# Nanobody substitutions against a SET domain methyltransferase

A protein surface made largely of loops poses an awkward chemical problem: its exposed backbone groups and charged side chains are already comfortable in water, and a binder has to compensate for the water it displaces. The site here, on a SET domain-containing protein-lysine N-methyltransferase, was such a surface. All structures and binding outcomes below came from structure prediction, and none was measured.

Target sequence: MYRIEDQVYAKETGHYGKSLFAKKSFKKDELVFVAFGPIVNQATKYTIPIDYQLKIDPTRPEGNLCKYICHSCEPNLGIRERTLFVAFKDIEKDEEVTVDYAMLGYEYGNELSGEERICHCGRESCRGKLGCYKELLQNLREKYRGYISDYLLKI

Starting nanobody: QVQLVESGGGLVQPGGSLRLSCAASGFTSDNYVLGWFRQDPGKEREFVAALHWRTGVTAYADSVKGRFTISRDNAKNTLYLQMNNPKPEDTAVYYCARHPINGRKGAKLLPDYWGQGTQVTVSS

A model of the two together, with the target as the first chain:
Amino acid sequence: MYRIEDQVYAKETGHYGKSLFAKKSFKKDELVFVAFGPIVNQATKYTIPIDYQLKIDPTRPEGNLCKYICHSCEPNLGIRERTLFVAFKDIEKDEEVTVDYAMLGYEYGNELSGEERICHCGRESCRGKLGCYKELLQNLREKYRGYISDYLLKI
Amino acid sequence: QVQLVESGGGLVQPGGSLRLSCAASGFTSDNYVLGWFRQDPGKEREFVAALHWRTGVTAYADSVKGRFTISRDNAKNTLYLQMNNPKPEDTAVYYCARHPINGRKGAKLLPDYWGQGTQVTVSS
Repeated sequence: MYRIEDQVYAKETGHYGKSLFAKKSFKKDELVFVAFGPIVNQATKYTIPIDYQLKIDPTRPEGNLCKYICHSCEPNLGIRERTLFVAFKDIEKDEEVTVDYAMLGYEYGNELSGEERICHCGRESCRGKLGCYKELLQNLREKYRGYISDYLLKI
Repeated sequence: QVQLVESGGGLVQPGGSLRLSCAASGFTSDNYVLGWFRQDPGKEREFVAALHWRTGVTAYADSVKGRFTISRDNAKNTLYLQMNNPKPEDTAVYYCARHPINGRKGAKLLPDYWGQGTQVTVSS
């Protein structure tokens, strides 16, 4: 059983809060961590969706470090099933680990302010806003195939 | 070398309009976020609006949504805030500011560069 603390660590990033960083190298498709925490039905800026109604709340005492996972428009993690965070590409030790939030959530409600929805990832392909699956363009859906939470994919 | 210079503040009547400008210089790329903040005496600076320069994506505080519009002119490297239907509660010093790159989930980002501010007074 993976322990998230053996795989990643949280670090303050100045006045921007905490993010997650790799404790070791990972190869593409390697499991990095599993989201864990109580199941809730109210979205917050920290919740990890597992379907259209239910979320993991990793901020509770039973939760884990996944509460610090950040968005990037050029991510190095993807999602398998609903809670498995796997390497989307090779990751070096001490590299920040990120997902595209469009891999996890269908759309935002009121859990983020307008200011908080602006993306500051700084990547060359930055889309300017935090992603959601509803707005994810087809070319990115294809790029992320196999790495999108499965509740977002109808069969 | 980054410089942000606001202009266009002044007195405005309720229901009127006013446009603030922020001349920006010293940036080496277009992948940054500029915003407007305001401050009442004795209070913390509060977010008003922001724009991601490269993409044109905008965000607004709920208190100004539908009344204020943030925009840019690439040729003049100038950020604008169009203030329509201002209210006495909009009276404040308005600042142009740059948000840092490397935003975090849910973090309240503090700008790392500020202009000098321009006073807007909405008569009661």

Numbering is sequential along each chain, with no antibody scheme applied. In the starting model, the nanobody's CDR1 and CDR2 loops lay along the target's Gly114 to Gly128 stretch, while CDR3 reached from target His120 toward Tyr16 and Tyr46. Each mutant was made from, and compared with, the current lead. Substitutions always refer to the nanobody.

## 1. p.Lys105Arg

This CDR3 substitution left predicted binding about the same. The lysine had rested against target Tyr46, Cys70 and Tyr101. Arginine kept the charge and the Tyr101 contact, and hydrogen-bonded to Tyr101 and the backbone of Lys45 and Ile69. Those bonds brought no net benefit, and the starting design remained the current lead.

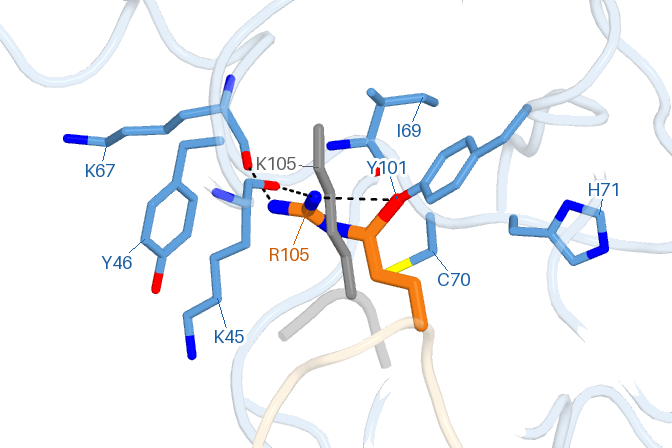
p.Lys105Arg near target Lys45, Ile69 and Tyr101, with the old side chain gray, the new one orange and target residues blue. The close-ups each come from a single predicted structure, whose polar contacts are dashed; the discussion ignores those that don't recur across predictions.

## 2. p.Arg54Tyr and p.Thr58Tyr

Together, these CDR2 substitutions gave a large predicted loss, and the mutant could not be placed reliably on the target. Arg54 had formed a salt bridge with target Glu124 and bonded to its backbone, whereas Thr58 only grazed Ile118. Removing the charge pair was a plausible cause, though added bulk at 58 could also have mattered.

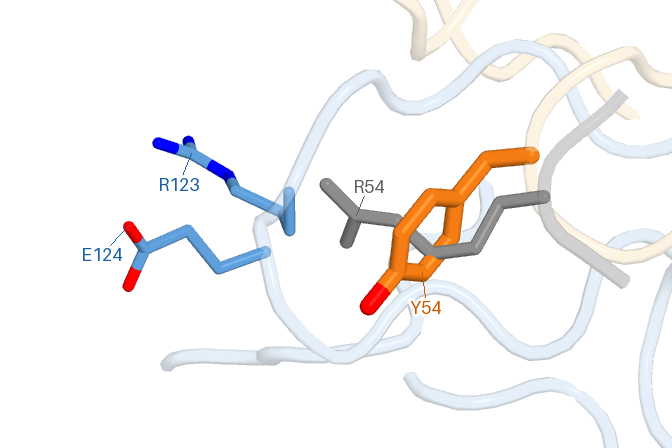
p.Arg54Tyr beside target Arg123 and Glu124.

## 3. p.Val57Trp and p.Pro100Ser

This mutant was a poorer predicted binder, with no dependable binding geometry. Val57 in CDR2 had lain against target Gly128, and Pro100 in CDR3 against Tyr16. Tryptophan may have been too large for so close an approach, or serine may have loosened CDR3.

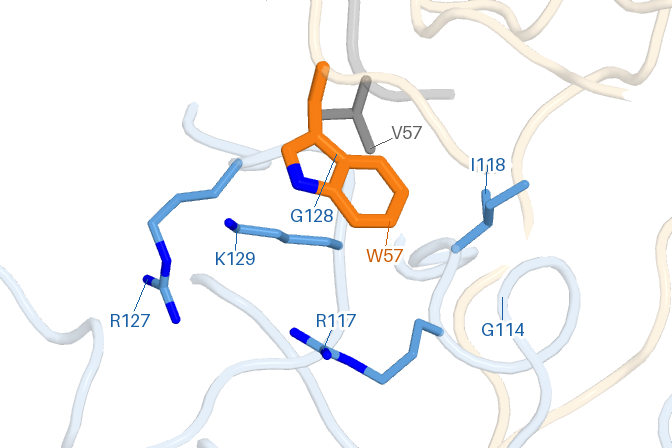
p.Val57Trp near target Arg127, Gly128 and Lys129.

## 4. p.Asn31Thr and p.Val33Asp

The modelled interface deteriorated with this CDR1 pair, and its arrangement became uncertain. Asn31 had hydrogen-bonded to the backbone of target Gly122 and Arg123, while Val33 covered Ile118 and His120. The shorter threonine might not have reached those backbone groups, and aspartate would have brought a charge to a partly hydrophobic patch.

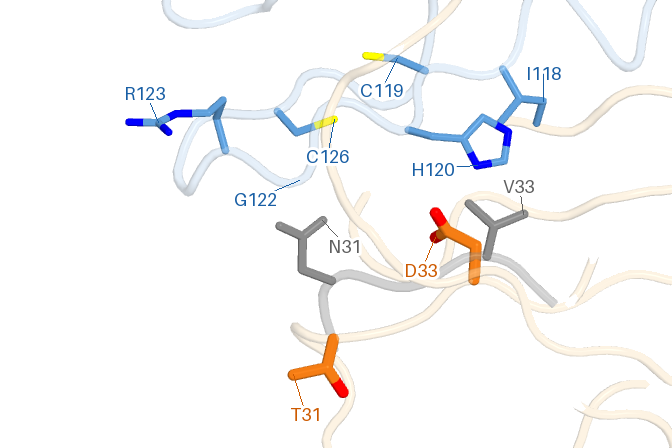
p.Asn31Thr and p.Val33Asp laid onto the earlier design's pose, near target Ile118, His120, Gly122 and Arg123.

## 5. p.Pro100Tyr

An aromatic ring at this CDR3 position made no appreciable difference in silico. Tyrosine kept proline's contact with target Tyr16 and added His15, but nanobody Ala107 lost touch with Tyr16. The position evidently had room for a larger residue, and the current lead stayed as it was.

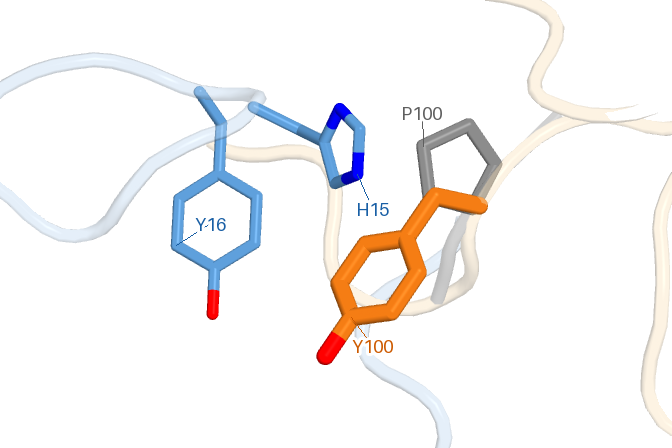
p.Pro100Tyr beside target His15 and Tyr16.

## 6. p.Pro100Arg and p.Ile101Val

Predicted binding was again essentially unchanged with these CDR3 substitutions. Arginine only brushed target Tyr16, where proline had sat firmly, and valine met His120 in place of isoleucine's Gly122. Neither original contact appeared essential.

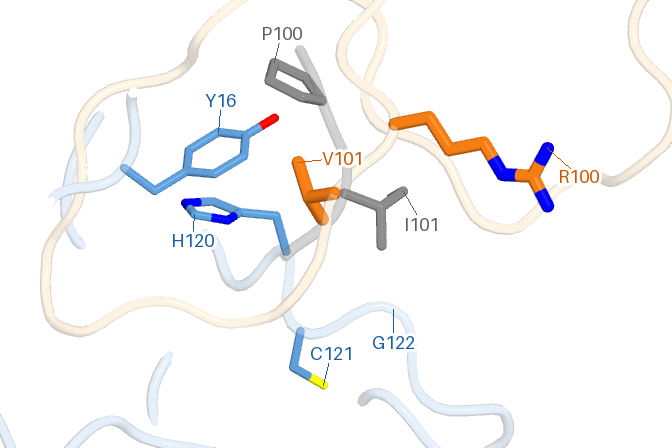
p.Pro100Arg and p.Ile101Val near target Tyr16, His120 and Gly122.

## 7. p.Asn102Gly and p.Lys105Arg

This CDR3 combination was a predicted gain and became the current lead. Gly102 preserved the backbone-to-backbone hydrogen bond with target His120, which required no side chain. Arg105 kept lysine's contact with Tyr101 and bonded to the Thr47 backbone, while nanobody Gly103 lost its bond to His120.

Since p.Lys105Arg alone had been neutral, the gain probably depended on the glycine, by itself or together with arginine. Its backbone freedom may have let the loop settle more comfortably.

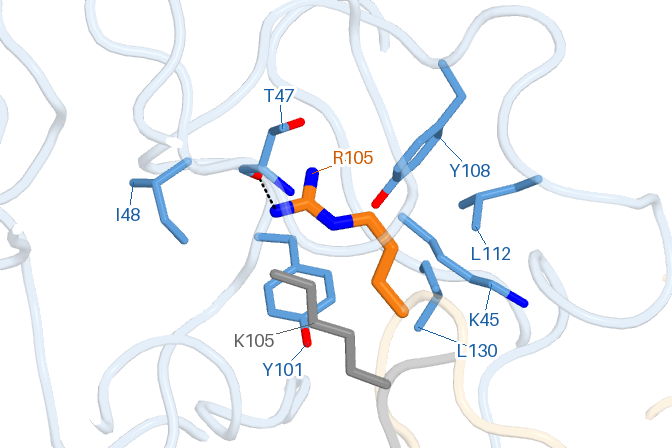
p.Lys105Arg near target Thr47 and Tyr101.

## 8. p.Ala50Asp and p.Arg104Leu

The mutant was predicted to bind far worse. In CDR2, aspartate pressed against target Ile118, which alanine had hardly reached. In CDR3, leucine contacted Tyr16 and Glu116, replacing arginine's marginal contacts around Cys70. A carboxylate against a hydrocarbon side chain could have been costly, as could the lost positive charge, so neither substitution could be blamed individually.

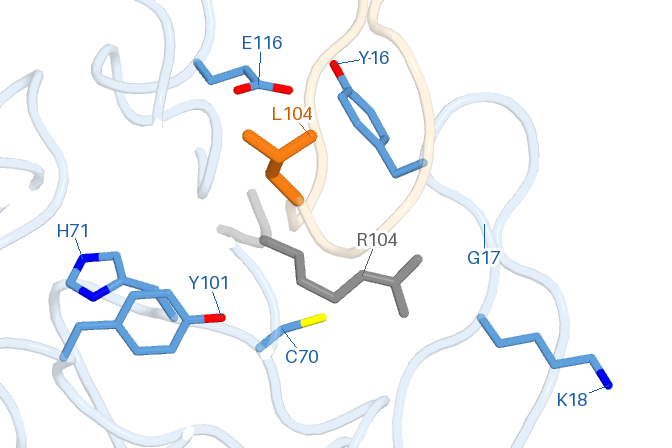
p.Arg104Leu near target Tyr16, Cys70 and Glu116.

## 9. p.Tyr32Lys and p.Gly103Arg

The modelled interface improved, and both substitutions were carried forward. Position 32 in CDR1 had no consistent target contact before or after. In CDR3, Arg103 leaned on target His120, which glycine had only skimmed, and nanobody Pro100 and Arg104 gained contacts with Tyr16. Better seating of CDR3 was one possible explanation, although an indirect effect of Lys32 could not be excluded.

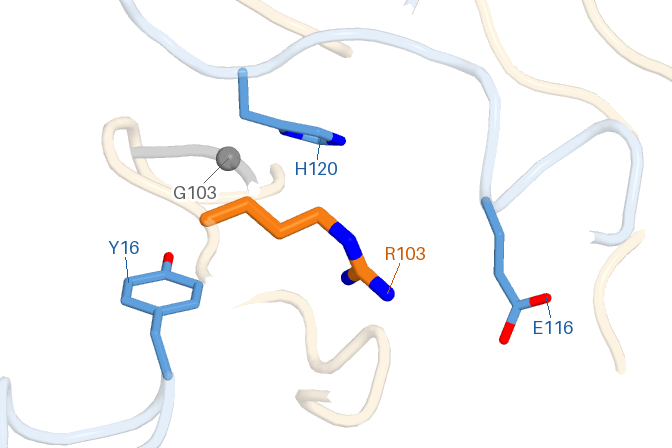
p.Gly103Arg near target Tyr16, Glu116 and His120.

## 10. p.Ala59Ser and p.Arg104Thr

This pair came out level with the current lead in silico and was not kept. Ser59 in CDR2 retained alanine's contacts with target Gly114 and Ile118, adding a hydrogen bond to the Gly114 backbone. Thr104 in CDR3 still touched Tyr16 but gave up Ser19, Cys70 and the salt bridge Arg104 now made with Glu96. The effects may have cancelled, or both may have been small.

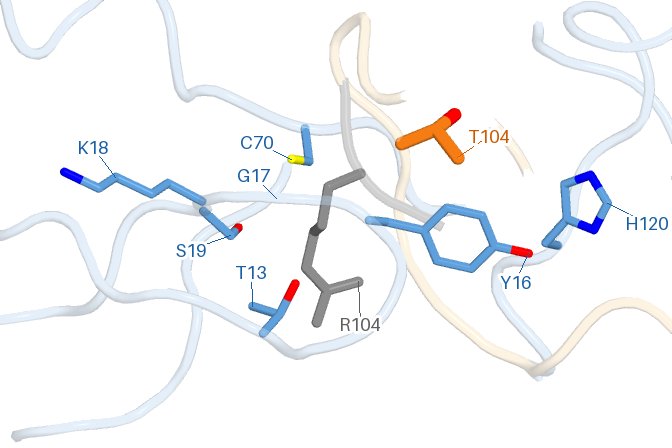
p.Arg104Thr near target Tyr16, Ser19 and Cys70.

## 11. p.Thr55Trp and p.Arg104Asn

These substitutions underperformed in silico. Trp55 in CDR2 kept contact with target Arg127, exchanged Gly128 for Cys126 and bonded to the Cys126 backbone. Asn104 in CDR3 left Tyr16 and Glu96 for Cys119, His120 and Leu130, forming a main-chain hydrogen bond with His71. The new contacts did not explain the loss.

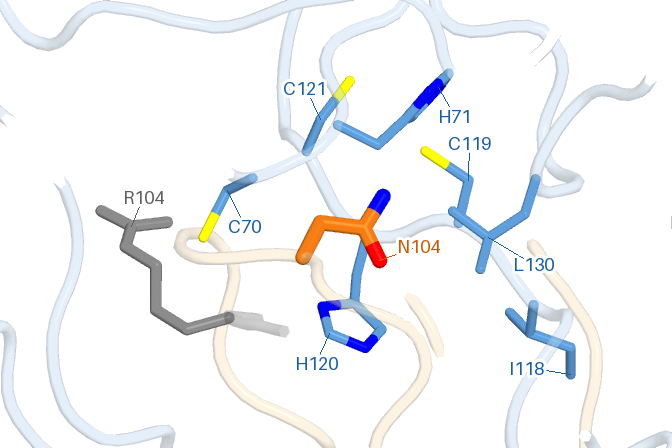
p.Arg104Asn near target His71, Cys119, His120 and Leu130.

## 12. p.Pro100Lys and p.Ile101Pro

Shifting the proline along CDR3 gave neither a predicted gain nor a loss. Lys100 traded proline's contact and backbone bond with target Tyr16 for a backbone bond to His120. Position 101 stayed peripheral with either side chain, consistent with this part of the loop being tolerant.

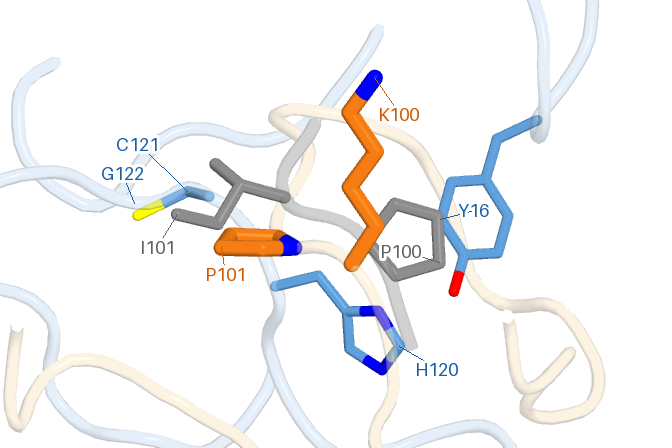
p.Pro100Lys and p.Ile101Pro near target Tyr16 and His120.

## 13. p.Ile101Leu and p.Arg105Leu

Two leucines in CDR3 made a poorer predicted binder. Leu101 settled against target Gly122, which isoleucine had only grazed. Leu105 found hydrophobic partners in Tyr101, Leu112 and Leu130, but could not replace arginine's hydrogen bonds to the backbone of Lys45, Tyr46, Thr47 and Ile69. Given the earlier tolerance at 101, losing the polar side chain at 105 seemed the likelier cause.

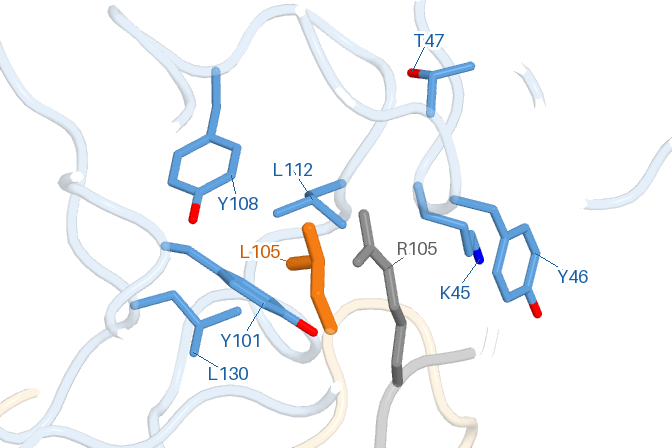
p.Arg105Leu near target Lys45, Thr47, Tyr101, Leu112 and Leu130.

## 14. p.Arg103Asn

This single CDR3 substitution outperformed the current lead in silico and replaced it. Asparagine kept arginine's contact with target His120 and added hydrogen bonds to the backbone of His71 and His120. The gain could be assigned to this substitution, and a compact amide presumably suited those backbone groups better than a long, charged chain.

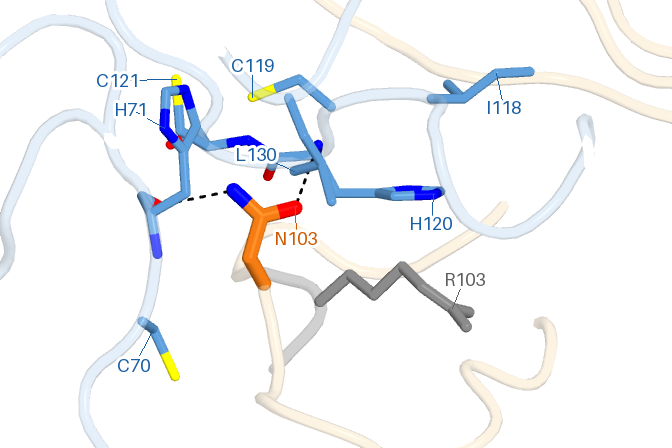
p.Arg103Asn near target His71 and His120.

## 15. p.His99Ala and p.Arg104His

The mutant was predicted to bind better, and both CDR3 substitutions joined the current lead. Ala99 gave up the contact with target His120. His104 left arginine's latest position near Thr13, Gly17 and Lys18 to nestle against Tyr16, His120 and Leu130. It hydrogen-bonded to His120 and the Ile118 backbone, and paired main chains with His71. Meanwhile, nanobody Asn103 switched to bonding with Glu96.

Trimming position 99 may have made room for a ring that could both pack and hydrogen-bond, but neither substitution was tested alone.

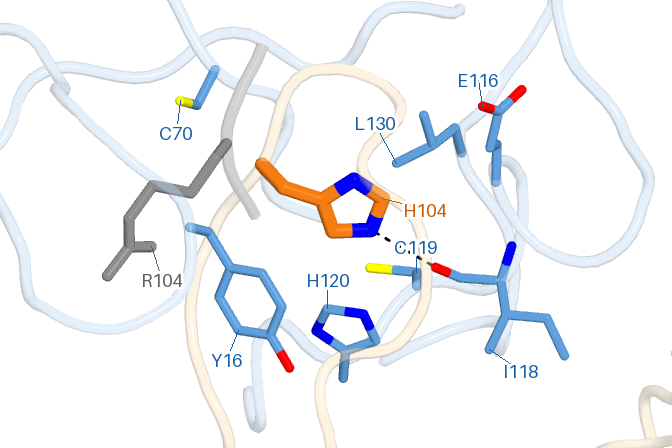
p.Arg104His near target Tyr16, Ile118, His120 and Leu130.

## 16. p.Val57Gly and p.Gly106Ser

The modelled interface deteriorated sharply. In CDR2, Gly57 lost valine's contact with target Gly128 and scarcely reached Ile118. In CDR3, Ser106 touched Leu112 but lost glycine's backbone bond to Lys45. A gap at 57, a more restricted turn at 106, or both could have been responsible.

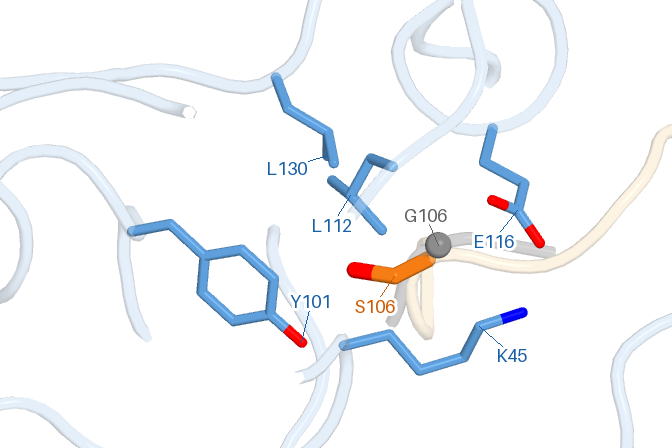
p.Gly106Ser near target Lys45 and Leu112.

## 17. p.Arg105His

Predicted binding held steady with this CDR3 substitution, which was not adopted. Histidine lay against target Tyr46, Tyr68 and Cys70, without the bonds arginine had now been making to the Lys18 and Lys67 backbone. Ring packing may have compensated, and those particular bonds appeared dispensable.

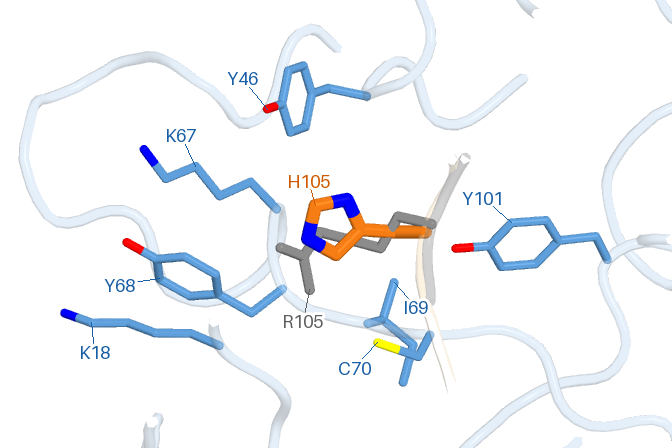
p.Arg105His near target Lys18, Tyr46, Lys67, Tyr68 and Cys70.

## What the predictions favor

The best design overall was mutant 15, a far better predicted binder than the start, with a confidently modelled interface. It carried p.Tyr32Lys, p.His99Ala, p.Asn102Gly, p.Gly103Asn, p.Arg104His and p.Arg105Lys's reverse, p.Lys105Arg.

Final nanobody: QVQLVESGGGLVQPGGSLRLSCAASGFTSDNKVLGWFRQDPGKEREFVAALHWRTGVTAYADSVKGRFTISRDNAKNTLYLQMNNPKPEDTAVYYCARAPIGNHRGAKLLPDYWGQGTQVTVSS

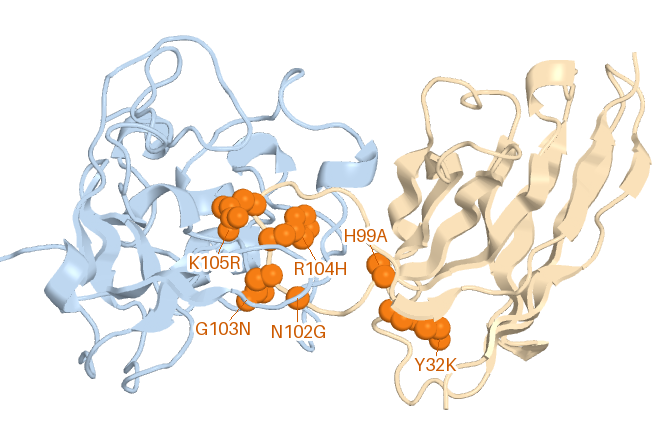
The final complex, with the target pale blue, the nanobody pale orange and side chains that differ from the start shown as orange spheres.

The predictions favored a CDR3 fitted closely around target His120: small residues at nanobody positions 99 and 102, a compact hydrogen-bonding amide at 103, and histidine at 104 between target Tyr16, His120 and Leu130. Position 105 accepted the polar side chains of lysine, arginine and histidine, while 100 and 101 were fairly permissive.

They also favored preserving the original supports, although the evidence came from paired substitutions. These were nanobody Asn31 on the target's Gly122 and Arg123 backbone, Val33 on Ile118, Arg54 with Glu124, Val57 on Gly128, and Gly106 bonding to Lys45. The changes to avoid, with the same caveat, were acidic residues facing target Ile118, bulky aromatics in CDR2, and leucine at 104 or 105. Extra contacts alone did not reliably improve predicted binding.